Side-chain replacements in a nanobody against a SnoaL-like protein

The target is a SnoaL-like domain-containing protein from Ectothiorhodospiraceae.

Target sequence: MCYLLSKLPAAKRLTSRKSQPDGALMKHTEQFLREFNEAWAREDAAAILAAVTDDIRFRMANEAGVGSKEDFAKVLNDMQGSGNTFELAIDRVIVGDGQAAVNGEMRMTDTSGQKKIYAFCDIYTLRGDKISEMMAYVMEKAAS

Starting nanobody, numbered sequentially along the chain: EVQLVESGGGLVQAGGSLRLSCVASGIDISDDSMAWYRQPPGNERDWVATIARDTTAYADSVKGRFTVSRDNAKNTLYLQMNSLEPEDTATYYCWDGYNKIWGQGTLVTVSS

In silico complex, binder last:
């Protein structure tokens, strides 16, 4: 069983995108974060690791986190081969100066066909073209 | 049939070099995020290197010694391993993150 996926299902698709007021920089950062979340939905640890700094700090809000790319890679080791499928619906991407937030829903279907829906809000710190900090707030929604 | 096949492993003395290849068939890996992992004897599989679009990344233990690259015309991923150490002894695996496919692995043994 993939340890990371049992704690935080990744998401796969976009449902909406806010209009940007202006600026190629905001579009670049927003697209980068949408692609990053798509990599989680595919369980693509390779793409995730390429997108973070060597000193990445990663934490789910209800757990102790990790503070190196090697430890983060170990957290991601269990993503491959889960058999689960994931569907991402992003509500908002909010880009600030060196920080960003993404919220939405993740829908997981396990190998038996059972579904779970999670509301999430991820807070990012960016350095250059990479993520230096990611804090994930994840809450399982009641069955619909 | 879709598969990834690693080659280029073998026995090498410490300080030596090897170049691993991972040839893809049945899929085109040109735009995929690709990675190398390794599994030392009796241990978990560890991440080694990633190539995604224009970006590469490396585990600290191999940084400066290993280089990941690809040749899209040959549909092949490479790992150039220099300054090998006994601690680099492992089975090395190619991973396509987009298609979720592992290769079969190639054994690298570094003797002192």
């Amino acid at each position: 069983m993939c340890y990371l996926l049992s704690k935080l299902p990744a998401a796969k698709r976009l449902t909406s995108r806010k209009s940007q007021p202006d600026g190629a920089l905001m579009k670049h950062t927003e697209q980068f974060l949408r692609e990053f979340n798509e990599a989680w939905a595919r369980e693509d640890a390779a793409a995730i690791l390429a997108a973070v700094t060597d000193d990445i700090r990663f934490r789910m809000a209800n757990e102790a986190g990790v503070g190196s790319k090697e430890d983060f890679a170990k957290v991601l080791n269990d993503m491959q081969g889960s058999g689960n499928t994931f569907e991402l619906a992003i509500d908002r991407v909010i880009v600030g100066d060196g920080q960003a937030a993404v919220n939405g829903e993740m829908r997981m279907t396990d190998t038996s066909g059972q579904k779970k829906i999670y509301a999430f809000c991820d807070i990012y710190t960016l350095r250059g073209d990479k993520i230096s900090e990611m804090m994930a707030y994840v809450m399982e929604k009641a069955a619909s | 049939e879709v598969q990834l096949v690693e080659s280029g492993g073998g026995l090498v003395q410490a300080g030596g070099s090897l170049r691993l290849s991972c040839v893809a068939s049945g899929i085109d890996i040109s735009d995929d995020s690709m990675a190398w992992y390794r599994q030392p004897p009796g241990n978990e599989r560890d991440w080694v290197a990633t190539i995604a679009r224009d970006t590469t990344a490396y585990a600290d233990s191999v940084k400066g010694r290993f280089t990941v690259s690809r040749d899209n015309a040959k549909n092949t991923l490479y790992l150039q391993m220099n300054s090998l150490e006994p601690e680099d002894t492992a089975t090395y695996y190619c991973w396509d993150g987009y298609n979720k496919i592992w290769g079969q692995g190639t054994l690298v043994t570094v003797s002192s």

All structures and outcomes here are computed predictions, and none has been measured.

1. Variant R53→T, set against the starting design as baseline, shows a predicted loss in affinity. R53, in the binder's CDR2 loop, forms a salt bridge with E35 on a target helix. Threonine is short and uncharged, and the candidate cannot be placed on the target with confidence. The likely cost is the missing charge pair, which needs both length and a positive tip.

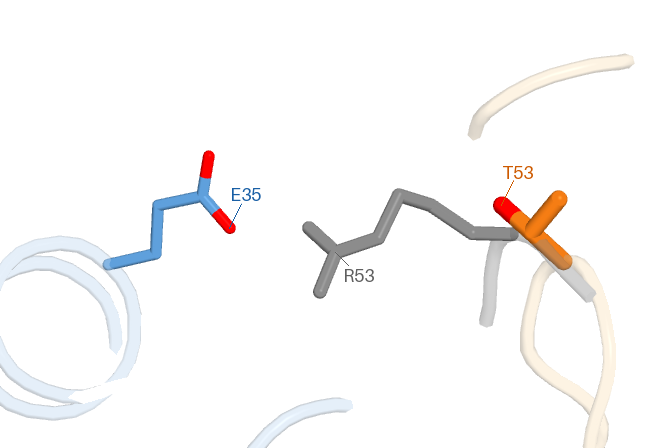
R53→T near target E35, with the old side chain in gray, the new one in orange and the target in blue. Dashes in these pictures mark polar contacts in a single prediction; a bond that most other predictions lack is treated as absent in the text.

2. The T50→G variant is predicted to perform far worse than the baseline. Binder T50, also in CDR2, rests against the target's helical A46 and A50. With glycine, no reliable binding arrangement emerges. Alanines offer only small nonpolar surfaces, so removing the side chain that meets them probably leaves a gap and may also loosen the binder's backbone.

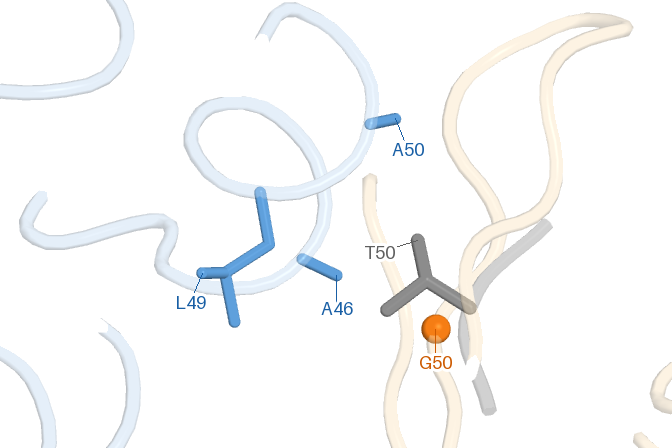
T50→G beside target A46, L49 and A50.

3. For G97→P/Y98→S, predicted affinity is severely compromised. In the binder's CDR3, G97 grazes target D44 and Y98 lies against target R42. The candidate's placement is too uncertain to assign new contacts. Proline restricts a backbone that glycine leaves free, and serine removes an aromatic ring, but this pair cannot tell us which change matters.

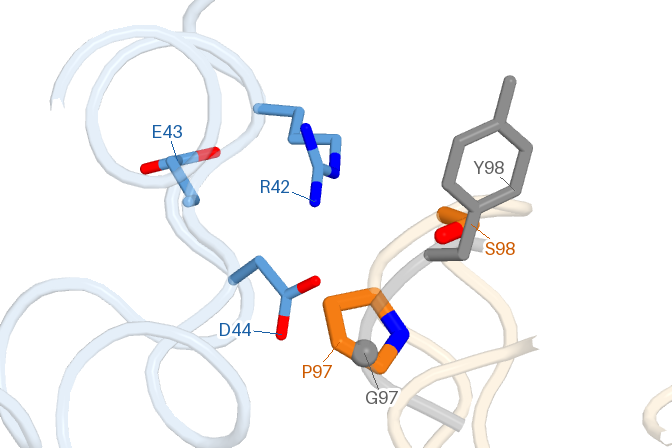
G97→P/Y98→S with target R42, E43 and D44.

4. Variant Y98→P brings a predicted gain in affinity and becomes the baseline. The tyrosine's packing against target R42 gives way to light contact between proline and target R42 and D44. These contacts do not explain the gain, though proline may hold CDR3 in a suitable shape. The ring appears dispensable, which casts suspicion on G97→P in the previous candidate without clearing the serine.

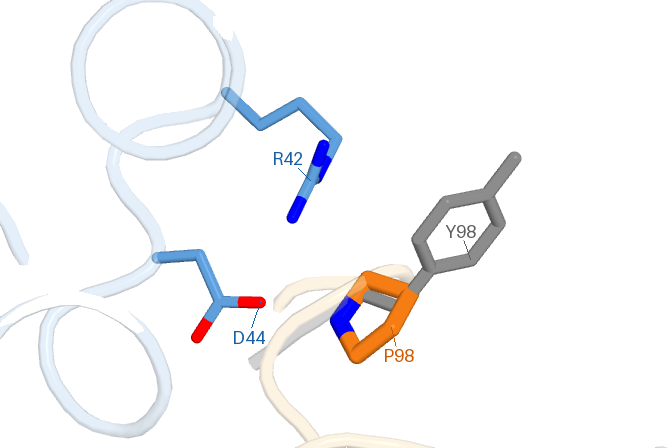
Y98→P next to target R42 and D44.

5. The T50→V/A52→F variant is predicted to outperform the baseline, and both CDR2 replacements are carried forward. Valine keeps threonine's contacts with target A46 and A50 and adds L49. Binder A52 only brushes target A50, whereas phenylalanine settles against both A47 and A50. Swapping a hydroxyl for a methyl and adding a ring both plausibly suit this nonpolar stretch of helix, so neither replacement can take the credit alone.

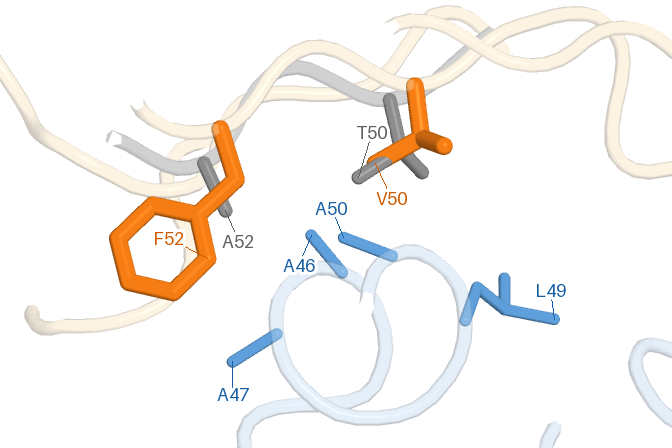
T50→V/A52→F with target A46, A47, L49 and A50.

6. For A57→E/K100→N, predicted affinity is reduced. In CDR2, binder A57 sits against target K69. Glutamate forms salt bridges with target K69 and K130, but also comes close to the like charge of target D54. In CDR3, K100 has both packing and a salt bridge with target E43, while asparagine holds no lasting contact. The repulsion, the lost pairing or both may outweigh the new bridges, so check all the neighbors of any added charge.

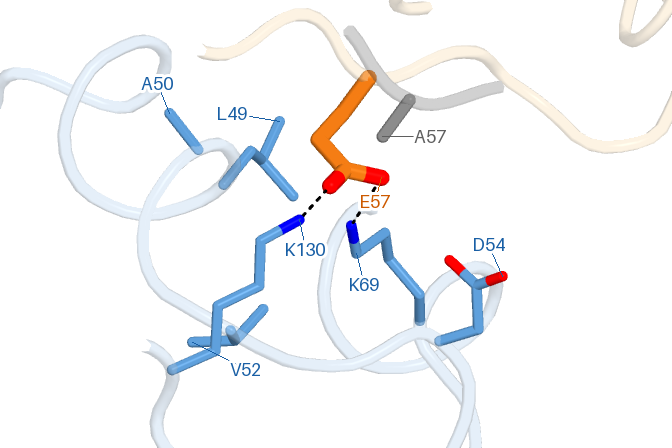
A57→E among target residues including D54, K69 and K130.

7. Variant R53→G/P98→E shows a large predicted loss in affinity. It removes the arginine that pairs with target E35 and puts a negative charge where binder P98 skims target D44, itself acidic. No dependable complex is modelled. The result agrees with the earlier loss at position 53, although charge repulsion or greater loop flexibility could also contribute.

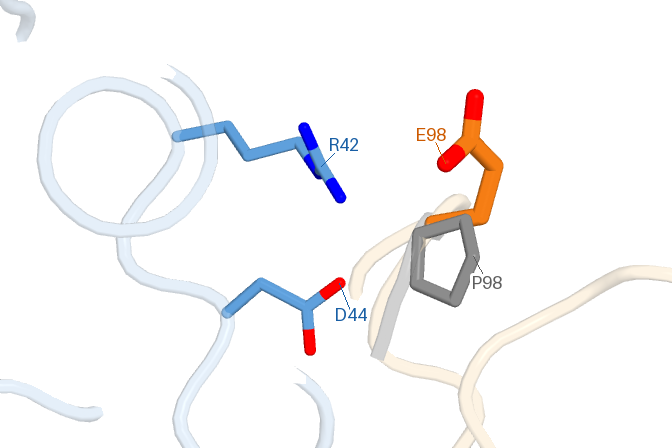
P98→E near target R42 and D44.

8. The A35→N/T55→S variant is expected to perform far worse than the baseline. In CDR1, binder position 35 trades a faint contact with target A46 for a hydrogen bond to N77. In CDR2, position 55 moves from target A50 to A46. The whole binder shifts: its S33 loses packing with target A46 and A47, its Y37 loses a hydrogen bond to target Q80, and its D60 presses against the similarly charged target D54. The new hydrogen bond seems a poor return for this disruption, which either replacement could cause.

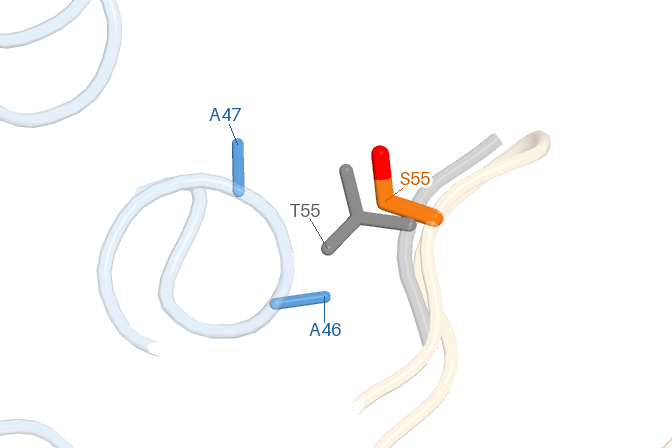
T55→S with target A46 and A47, the old binder overlaid on the new pose.

9. For T55→P, computed affinity is sharply reduced. Binder T55 leans on target A50, and with proline the candidate has no well-defined position on the target. Proline lacks a backbone amide hydrogen and allows few backbone angles, so it may distort this CDR2 turn. Its benefit at position 98 evidently does not transfer to every loop.

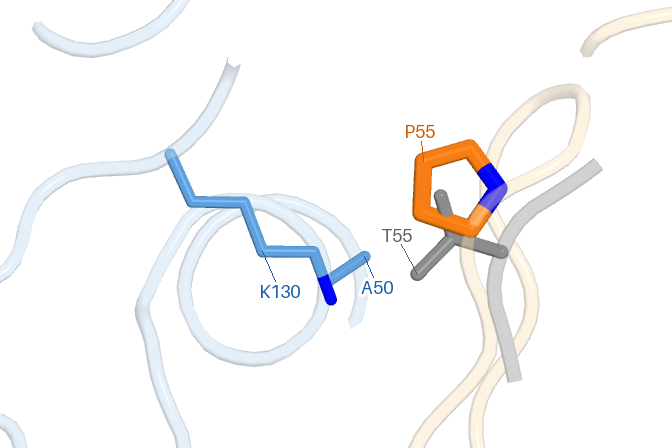
T55→P alongside target A50 and K130.

10. Variant S33→E gives a large predicted loss in affinity. Binder S33, in CDR1, hydrogen-bonds to target D44 while nestling against A46 and A47. The glutamate candidate yields no trustworthy complex. It probably loses serine's close polar fit, and it would also bring a negative charge toward the target's aspartate.

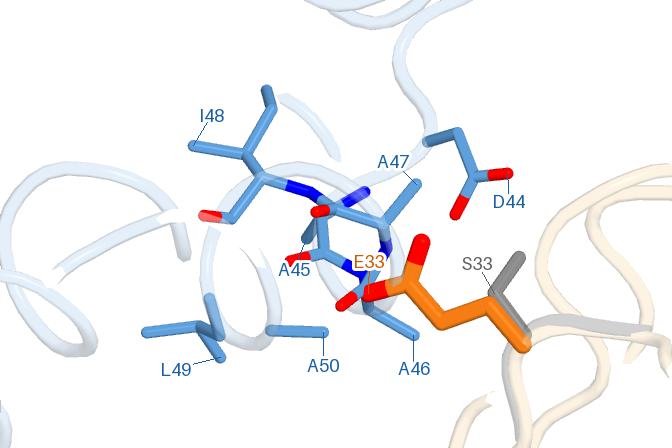
S33→E overlaid on the baseline pose, with target residues including D44, A46 and A47.

11. The S33→N variant is predicted to fare far worse than the baseline. Asparagine is neutral and can donate a hydrogen bond, yet the candidate's placement is again uncertain. Polarity alone therefore seems insufficient. The larger amide may be unable to meet target D44 while fitting beside A46 and A47 as serine does.

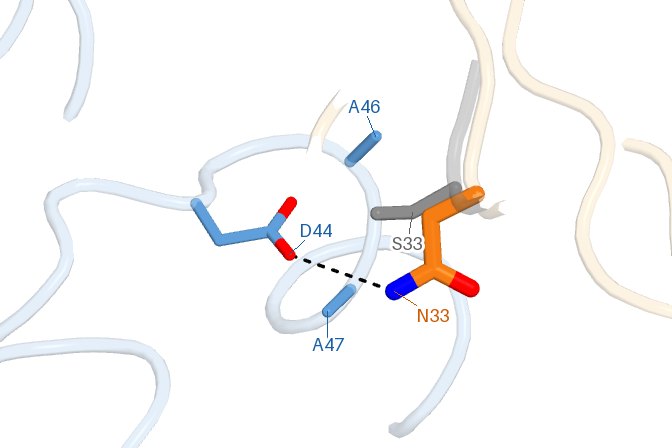
S33→N beside target D44, A46 and A47.

12. For S33→M, predicted affinity is severely compromised. Methionine might seem a match for the target's nonpolar A46 and A47, but it is much longer than serine and cannot replace the hydrogen bond to target D44. No convincing bound arrangement appears, so crowding and the lost bond remain inferences.

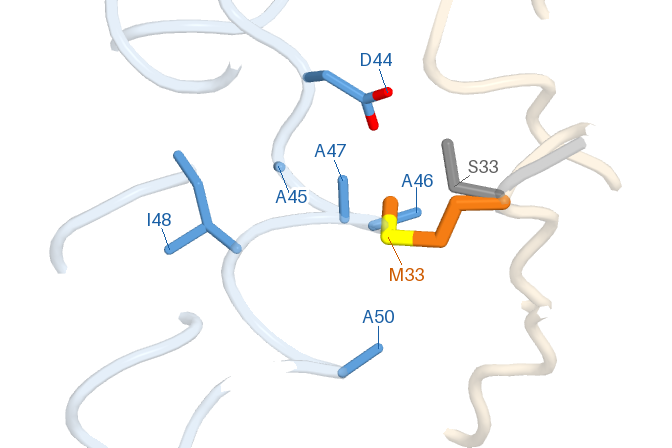
S33→M overlaid on the baseline pose, with target residues including D44, A46 and A47.

13. Variant G97→L shows a large loss in computed affinity. Binder G97 makes only glancing contact with target D44, yet the leucine candidate cannot be positioned reliably. Both candidates that replace this glycine fare badly, and here the replacement stands alone. There may be little room for a side chain, or CDR3 may need a backbone shape that glycine adopts most easily.

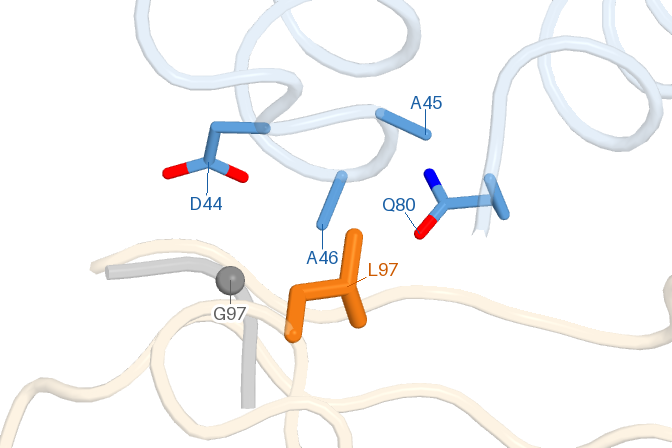
G97→L with target D44, A45, A46 and Q80.

14. The F52→K variant is predicted to perform far worse than the baseline. Lysine retains contact with target A50 but gives up A47, and the neighboring binder R53 loses its salt bridge to target E35. A flexible, charged chain probably covers the alanines less well than a ring does, and its charge may displace the adjacent arginine. A replacement can thus cost contacts beyond its own.

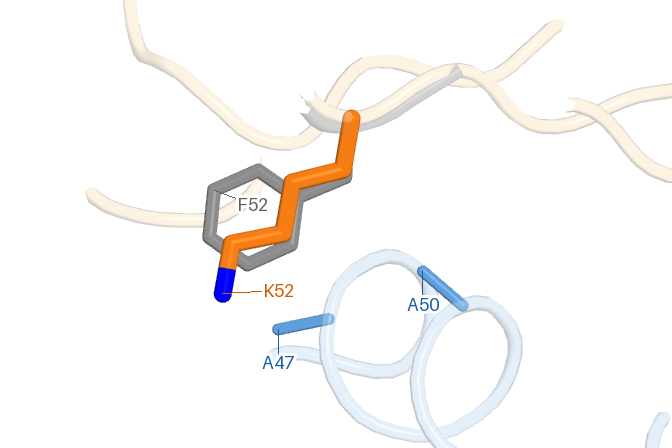
F52→K next to target A47 and A50.

15. For M34→Y, modelled affinity is greatly reduced. Both methionine and tyrosine at this binder CDR1 position make only marginal contact with target A46, so the contacts do not explain the loss. This residue usually points into a nanobody's core, where a bulky ring could disturb the support for neighboring S33.

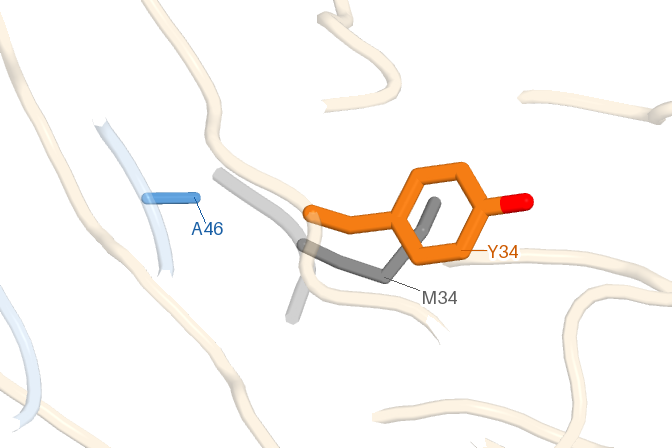
M34→Y near target A46.

16. Variant T56→R brings a predicted gain in affinity and becomes the baseline. Neither threonine nor arginine at this CDR2 position keeps a consistent contact with the target, so no direct interaction accounts for the gain. An effect on loop shape or longer-range electrostatics is possible, but remains a guess.

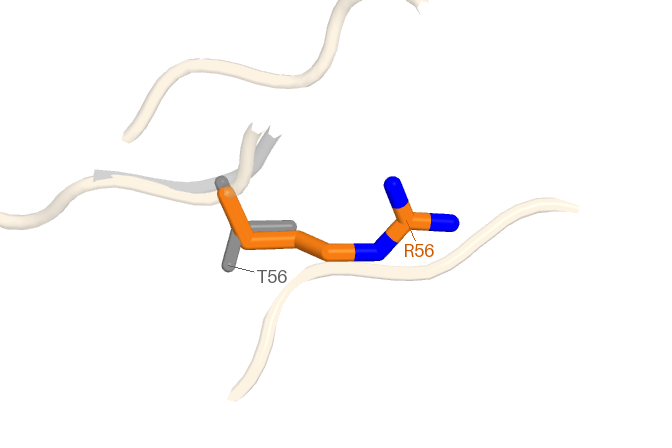
T56→R, with no target residue close enough to be drawn.

17. The S33→G variant is expected to perform far worse than the baseline. Glycine removes the side chain that bonds to target D44 and fits against A46 and A47, and the binder's placement becomes unreliable. Crowding cannot explain this loss. Taken with glutamate, asparagine and methionine, it suggests that the site needs serine's hydroxyl as well as its small size.

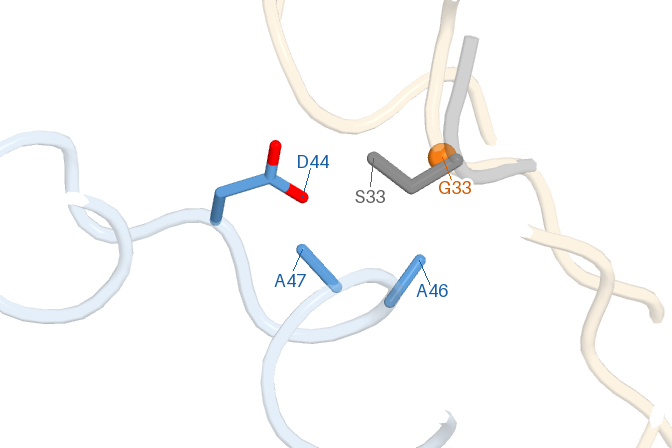
S33→G with target D44, A46 and A47.

The best design overall carries T50→V/A52→F/T56→R/Y98→P. It is predicted to bind far better than the starting nanobody, and its interface is modelled with confidence.

Final sequence: EVQLVESGGGLVQAGGSLRLSCVASGIDISDDSMAWYRQPPGNERDWVAVIFRDTRAYADSVKGRFTVSRDNAKNTLYLQMNSLEPEDTATYYCWDGPNKIWGQGTLVTVSS

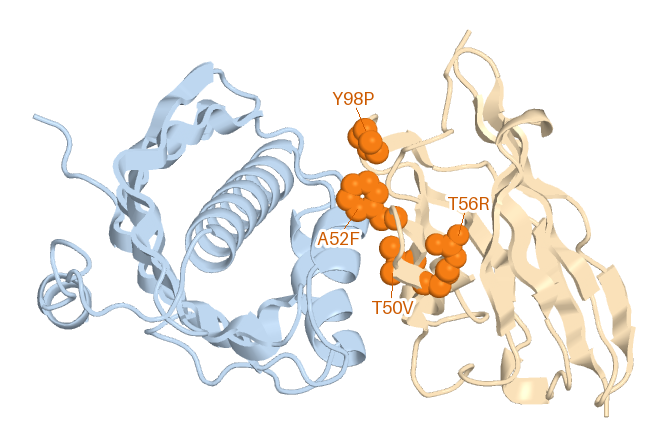
The whole final complex, with the target in pale blue, the binder in pale orange and the side chains that differ from the start as orange spheres.

The predictions favor a binder that covers the target's helical patch of A46, A47, L49 and A50 with nonpolar side chains. In the binder, that means a compact valine at 50 together with an aromatic ring at 52, with T55 alongside. At the edge of the patch, they favor a small hydroxyl-bearing side chain, binder S33, to hydrogen-bond with target D44.

Around this center, long positive side chains meet the target's acidic residues: binder R53 pairs with target E35, K100 with E43, and K63 with D54. Of these, only R53 is tested by a single replacement. The binder's framework also contributes, though no candidate probes it. Its W47 lies against target L49, K69, E70 and A73, its R45 makes a backbone hydrogen bond with target N77, and its W102 joins W95 of CDR3 against target Q80. The predictions also favor binder M34, R56, G97 and P98, despite their having little or no direct contact.

They argue against replacing binder S33, stripping the side chain from position 50, putting lysine at 52, removing the charge at 53, placing proline at 55, or adding bulk at 34 or 97. They also give no support to gaining new salt bridges or hydrogen bonds at the price of existing contacts, or while bringing an acidic side chain close to target D54.